The target is a DUF2250 domain-containing protein from Desulfurococcales.

Target sequence: MPKAPTLDEVDIKILKAISEAEAEITCKEISEKTGINVRKIAAKMRKLTKMGLVERIEKGKYKITEEGKAKVS

Starting nanobody, numbered sequentially along the chain: QVQLVESGGGLVQSGDSLRLSCTASGRISDRYAMGWYRQAPGKRRELVADIENSGNTEYADSVKGRFTISRDNTKDTVYLQMNSLKPEDTAVYYCNAFDIETEDEYWGKGTQVTVSS

Co-folded model of the target and the binder:
């Protein structure tokens, strides 16, 4: 298991956007919802996936896990 | 699959301007955020400037107001206009394409920029 780094404001904003989507979502779509640069989102998604808060369904597509939902509920 | 070729690097004096170009082997308008990174000896590669497919730009704090990223999608080319160059801008500059759908990244081989005092 990777180390458990802390979640910052950007991480939380991303998790909220994914949770609200209720479906698979891409970094592009998250960028459109949040205004955050797409490269920064992609870097954060690697971290959030390692933490088990999001799941990569296929290349470029993600959904939130139950653990991820708990962080933003 | 995108191949990237940088040009325009060189040796210049402090205060000079230089324009870097990066030509892509495929269409970049719909799918790629384009960026310039740089790496000085003994340092990590850092983002210098980014231009999204939407046209939105971001810059490292150290270059704001001096560098301008732009893209010409009719030529599949990205530019970095570098004004008021300083010795601390000395680095190899790399072009980067980021596929916003797949998150694949493509890198150029880099072009050396050296700024003498």

Every structure here is a prediction, and every effect on binding is computed from those models rather than measured.

## Mutant 1: three loops

We begin with M34L, E52Y, E101D and E103G. The binder's E52 hydrogen-bonds to the target's N37, while E103 rests against target A42 and Y62 and hydrogen-bonds to the latter. M34 and E101 only graze the target.

Computed binding goes down sharply, and the model cannot place the nanobody reliably. Glycine has no side chain to reach Y62, which may contribute, but we cannot separate the swaps.

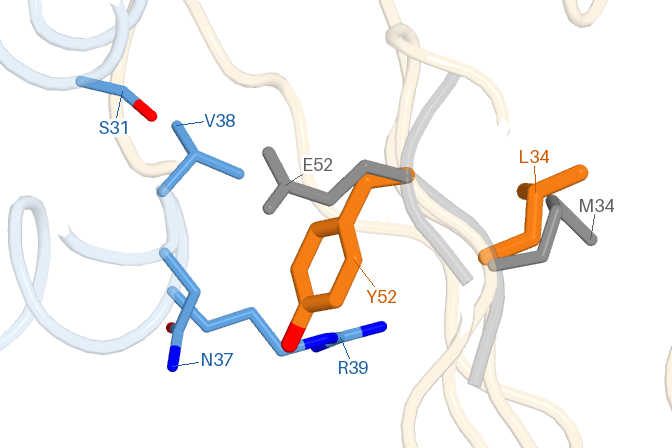
E52Y and M34L near target N37, V38 and R39, with old side chains gray, new ones orange and target residues blue. Throughout, dashed lines are the polar contacts of just the one model drawn; the text counts only contacts that most of the models share.

## Mutant 2: around target R39

Next come G35K, N96Y, D104K and E105D. Binder G35 lies just beside the target's R39, N96 hydrogen-bonds to that arginine, and E105 forms a salt bridge with it. D104 pairs with target K59.

These swaps are predicted to be very damaging, leaving no trustworthy pose. Both new lysines would sit near positive target residues, so repulsion is a plausible cause.

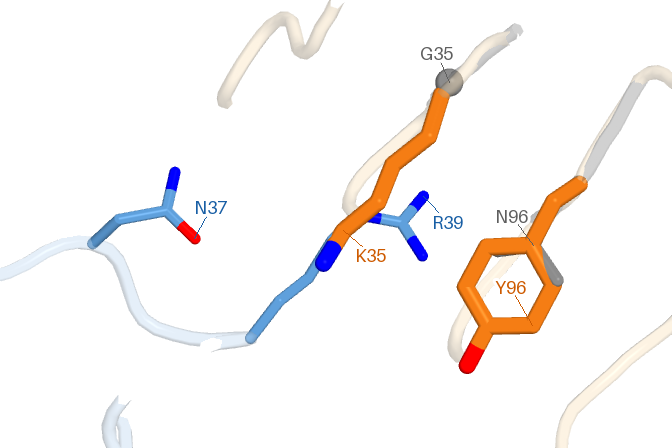
N96Y and G35K near target N37 and R39, with the mutant laid onto the earlier pose.

## Mutant 3: within CDR3

Now take N96R, E101D and D104S. Again we change the binder's partners for target R39 and K59, along with E101, which skims target K59 and G60.

The modelled interface deteriorates badly, and no convincing complex forms. An arginine at 96 would face another arginine, and serine cannot make a salt bridge. Either could matter.

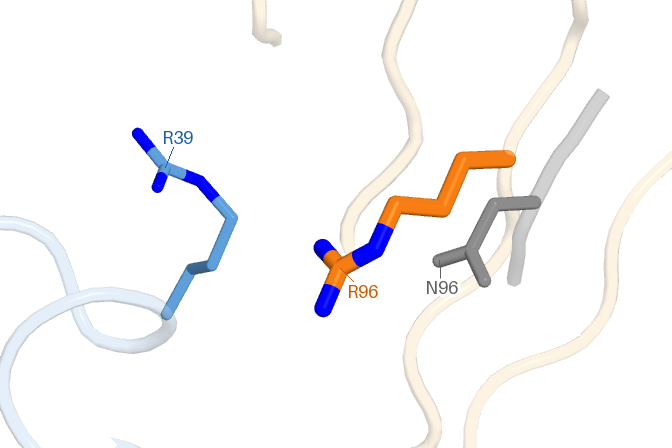
N96R beside target R39.

## Mutant 4: CDR2 and CDR3

Here we have E58L, F98L, E103D and E105Y. Binder E58 leans on target N37, and F98 covers target V38, R39 and A42. E103 hydrogen-bonds to target Y62, and E105 pairs with target R39.

Computed binding goes up, and this becomes the running best, with all four swaps carried forward. The leucines keep their predecessors' contacts. D103 holds on to Y62, touches target C27 and makes a backbone hydrogen bond with target R46. Y105 gives up the salt bridge to pack against R46 and hydrogen-bond to it.

Meanwhile, binder Y37, L47 and D50 now pack around R39. A snugger fit for that arginine and a new hold on R46 may explain the gain, though no single swap can claim it.

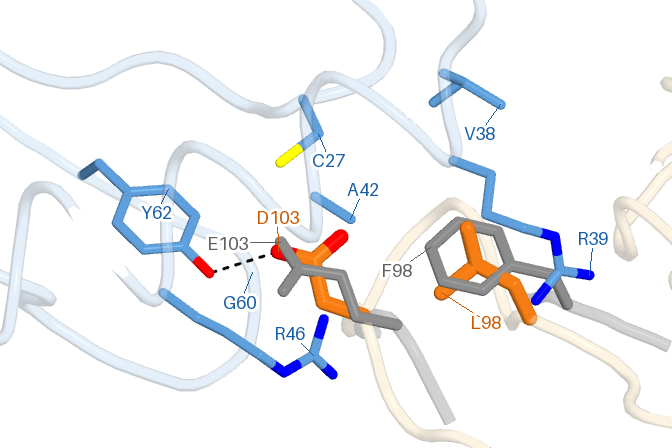
E103D and F98L among target C27, V38, R39, A42, R46 and Y62.

## Mutant 5: positions 52, 56 and 104

On that background we try E52Y, N56D and D104E. Binder E52 now hydrogen-bonds to target N37 and the backbone of V38. N56 has no lasting contact, and D104 still pairs with target K59.

The combination is predicted to impair binding severely, and the pose becomes uncertain. Tyrosine may fail to reproduce E52's hydrogen bonds, but we have no reliable contacts to check.

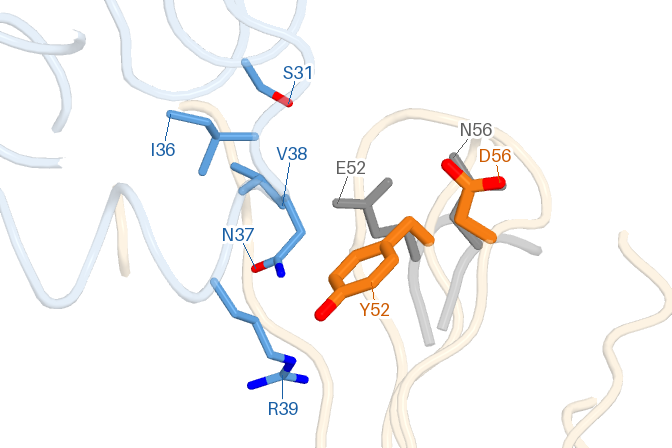
E52Y and N56D near target S31, N37 and V38.

## Mutant 6: position 35 and CDR3

Consider G35I, L98F, D104E and Y105D. Binder G35 borders target R39, L98 covers target V38, R39 and A42, D104 pairs with target K59, and Y105 holds target R46.

Computed binding drops steeply, with no dependable pose. Isoleucine may crowd the space beside R39, and aspartate lacks the ring that lay against R46.

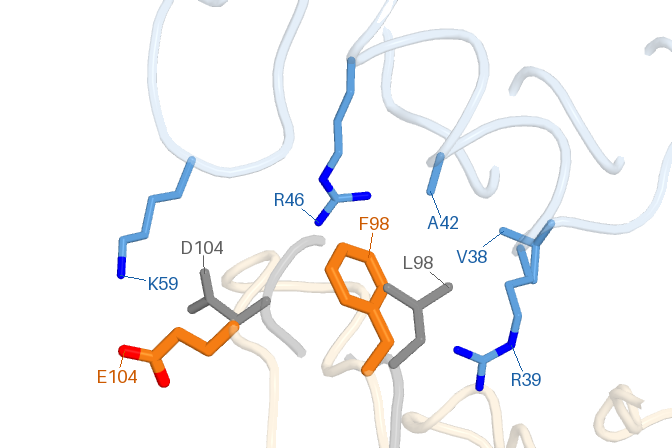
L98F and D104E near target V38, R39, A42 and K59, with the mutant laid onto the earlier pose.

## Mutant 7: a serine and three reversions

This mutant combines E52S with L58E, L98F and Y105E, which restore starting residues. In the running best, E52 and L58 contact target N37, L98 lies across target V38, R39 and A42, and Y105 engages target R46.

The modelled interface deteriorates greatly. S52 makes no stable contact, while E58 and F98 touch the same residues as the leucines did. E105 regains the salt bridge to R39, but R46 loses that partner, and binder Y37, L47 and D50 stop packing on R39. The salt bridge apparently cannot make up for these losses.

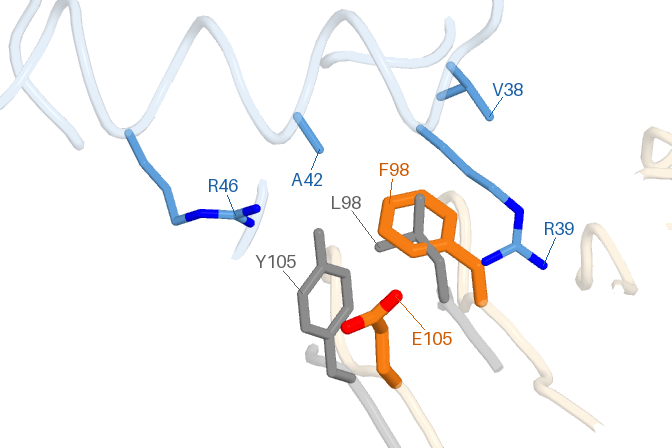
L98F and Y105E near target V38, R39, A42 and R46.

## Mutant 8: leucines and acids

We move to M34L, S54D, L58E and D103L. Binder M34 grazes target R39, S54 has no regular partner, and L58 rests on target N37. D103 contacts target C27, R46 and Y62.

The set is predicted to diminish binding drastically, and the nanobody finds no clear placement. Leucine's side chain cannot hydrogen-bond to Y62, which is one possible cost.

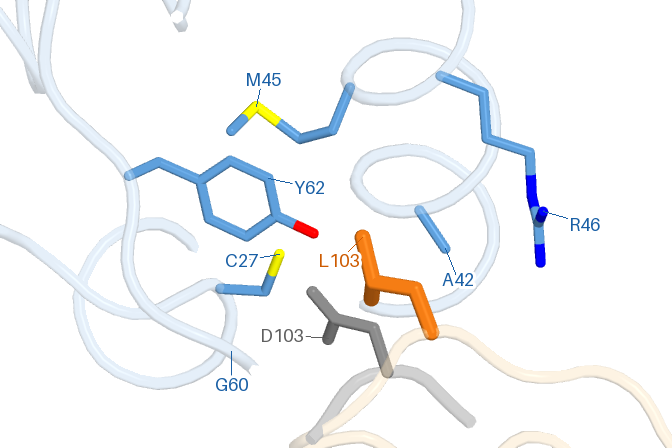
D103L among target C27, A42, R46 and Y62.

## Mutant 9: positions 55, 58, 101 and 105

What about G55E, L58I, E101D and Y105E? Binder G55 makes no steady contact, L58 touches target N37, E101 brushes target K28, K59 and G60, and Y105 lies against target R46.

Computed binding goes far down, without a credible pose. Losing the tyrosine again is a reasonable suspect, as is adding negative charge to an already acidic binder.

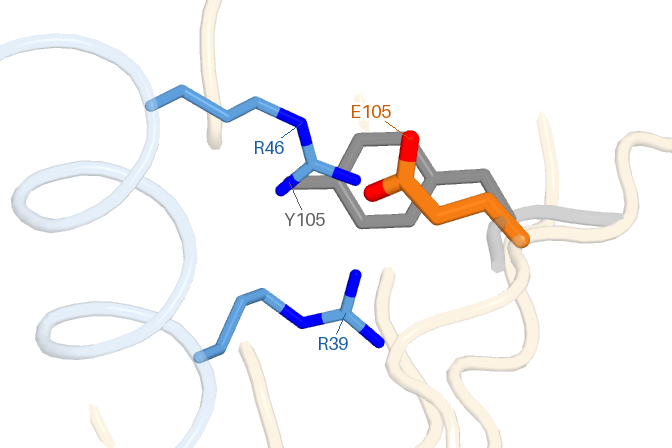
Y105E near target R39 and R46, with the mutant laid onto the earlier pose.

## Mutant 10: three acidic residues

The swaps are D50L, E52Y and D103S. Binder D50 forms a salt bridge with target R39 and, like E52, hydrogen-bonds to target N37. D103 hydrogen-bonds to target Y62.

They are predicted to be highly damaging, and no reliable complex emerges. Removing three carboxylates from a binder facing so many lysines and arginines is probably costly, especially the one that neutralizes R39.

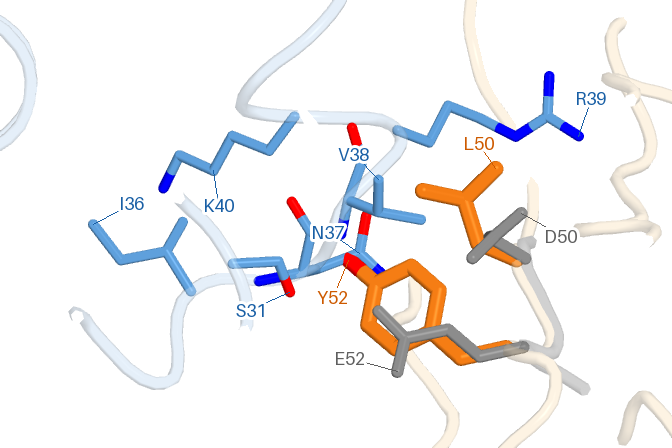
E52Y and D50L near target N37, V38 and R39, with the mutant laid onto the earlier pose.

## Mutant 11: moving hydroxyls

Now we look at L58S, L98Y and Y105F. The old binder residues contact, respectively, target N37, the target's V38, R39 and A42 patch, and target R46.

Computed binding goes down. S58 gains a hydrogen bond to N37, and Y98 covers the same patch. F105, lacking the hydroxyl, leaves R46 for R39 and A42. Binder D103 picks up A42, but E52 and I100 lose hold of V38. The lost R46 and V38 contacts seem to outweigh the new ones.

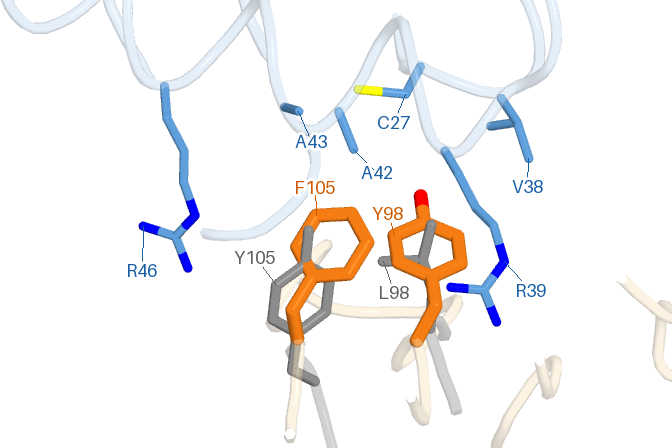
L98Y and Y105F near target V38, R39, A42 and R46.

## Mutant 12: CDR1 and CDR3

Next are S29A, M34I, E101K and D104E. Binder S29 has no consistent contact, and M34 and E101 only skim the target. D104 packs against target K59 and forms a salt bridge with it.

This mutant is predicted to improve binding and becomes the running best, so we keep all four swaps. E104 preserves the K59 interactions, while the other three positions remain marginal or out of contact. The contacts don't explain the gain. Notice that D104E also appeared in mutants 5 and 6, so those setbacks did not rule it out.

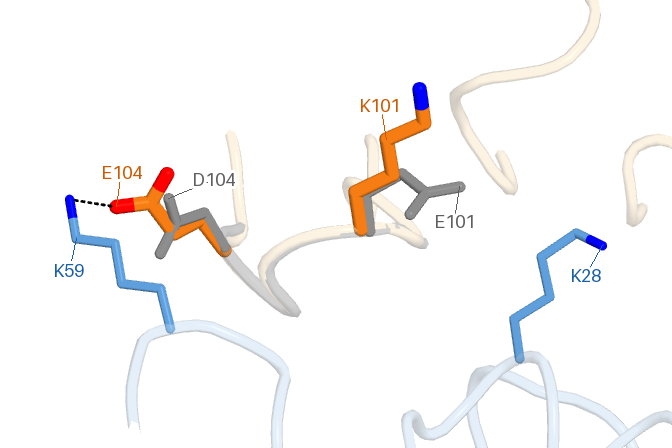
D104E and E101K near target K28 and K59.

## Mutant 13: positions 52, 56 and 57

We return to E52Y and N56D, this time with T57I. Binder E52 still hydrogen-bonds to target N37 and the V38 backbone, while N56 and T57 have no steady partners.

The modelled interface deteriorates sharply, and the pose is unreliable. Losing E52's bonds or disturbing the loop at 57 could be responsible, but the contacts cannot tell us.

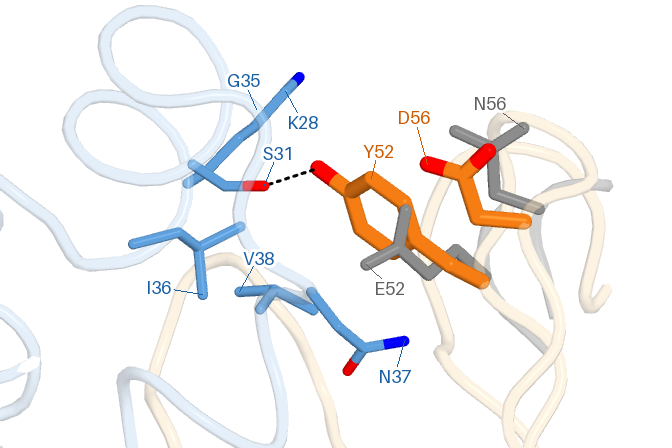
E52Y and N56D near target K28, S31, N37 and V38.

## Mutant 14: positions 52, 55 and 56

Here E52Y and N56D come with G55R. Of the three old binder residues, only E52 engages the target, at N37 and V38.

The trio is predicted to boost binding, and all three swaps enter the running best. Y52 packs against target K28 and V38, while D56 takes over the hydrogen bonds to N37 and the V38 backbone. Binder L98 lets go of V38, and D103 of C27.

It looks like a division of labor, with the ring supplying packing and the aspartate supplying polar bonds. Yet the same pair fared badly in mutants 5 and 13, and R55 has no stable target contact. It may help by shaping the loop, but that is only an inference.

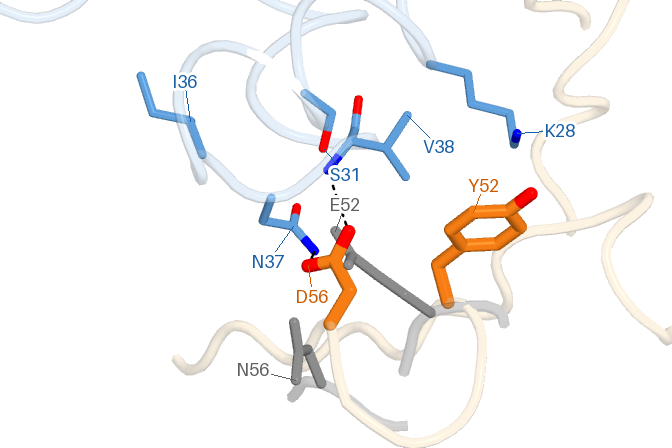
E52Y and N56D beside target K28, N37 and V38.

## Mutant 15: two aspartates and a tyrosine

Take D50S, D56L and Y105V. Binder D50 pairs with target R39, both aspartates hydrogen-bond to target N37, and Y105 holds target R46.

Computed binding falls a long way, and the nanobody docks differently. S50 hydrogen-bonds to R39 without the charge pairing, L56 lands on target A42, and V105 has no lasting contact. The original residues probably helped set the binder's orientation together.

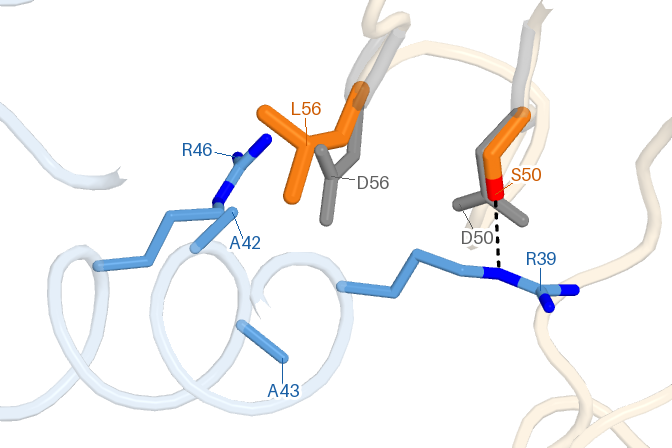
D56L and D50S near target R39, A42 and R46, with the old binder laid onto the new pose.

## Mutant 16: nonpolar side chains

These swaps are I34V, G35L, L98W and I100V. Binder I34 and G35 sit at the edge of target R39, L98 packs on target R39 and A42, and I100 on target K28 and V38.

They are predicted to impair binding heavily, with no well-defined pose. Leucine and tryptophan may overfill the space around R39, while valine shortens the reach at 100.

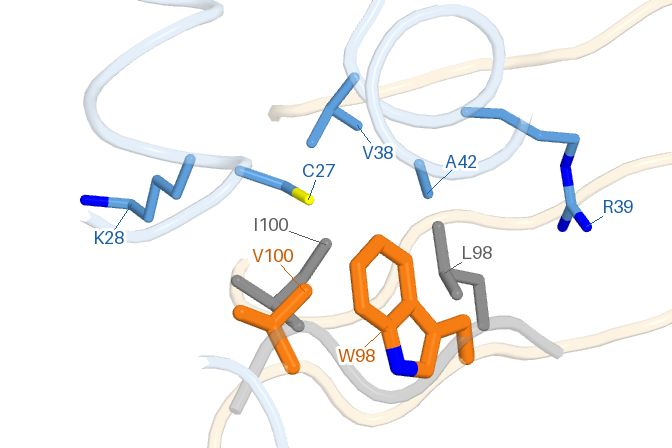
L98W and I100V near target K28, V38, R39 and A42, with the mutant laid onto the earlier pose.

## What this target wants

The best design overall is mutant 14, which includes the swaps from mutants 4 and 12. Its modelled interface is confident, and its predicted binding is far better than the starting nanobody's.

Final sequence: QVQLVESGGGLVQSGDSLRLSCTASGRIADRYAIGWYRQAPGKRRELVADIYNSRDTLYADSVKGRFTISRDNTKDTVYLQMNSLKPEDTAVYYCNALDIKTDEYYWGKGTQVTVSS

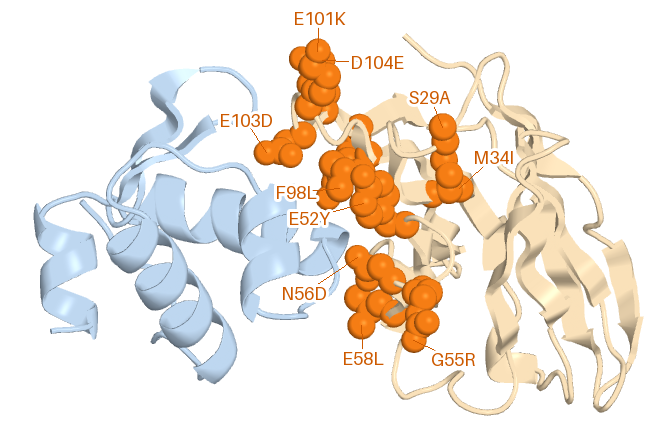
The final complex, with the target pale blue, the binder pale orange and side chains that differ from the start as orange spheres.

The predictions favor a close-fitting pocket for target R39. Binder D50 supplies the negative charge, Y37, N96 and the A33 backbone supply hydrogen bonds, and L47 and L98 line the walls.

Around that center, they favor an aspartate at binder 56 for target N37 and the V38 backbone, with L58 packing alongside. Y52 and I100 provide nonpolar surface for target K28 and V38. In CDR3, T102 contacts target R56 and K59, D103 hydrogen-bonds to target Y62, an acid at 104 pairs with K59, and Y105 offers target R46 both a ring and a hydroxyl.

The models argue against bulk at binder 35 or 96, large rings at 98, losing the acids at 50, 103 or 104, and replacing Y105. Extra negative charge is not automatically favored, even on this positively charged surface. Because every mutant carries several swaps, these preferences come from combinations, and as E52Y shows, a swap's predicted value can depend on what accompanies it.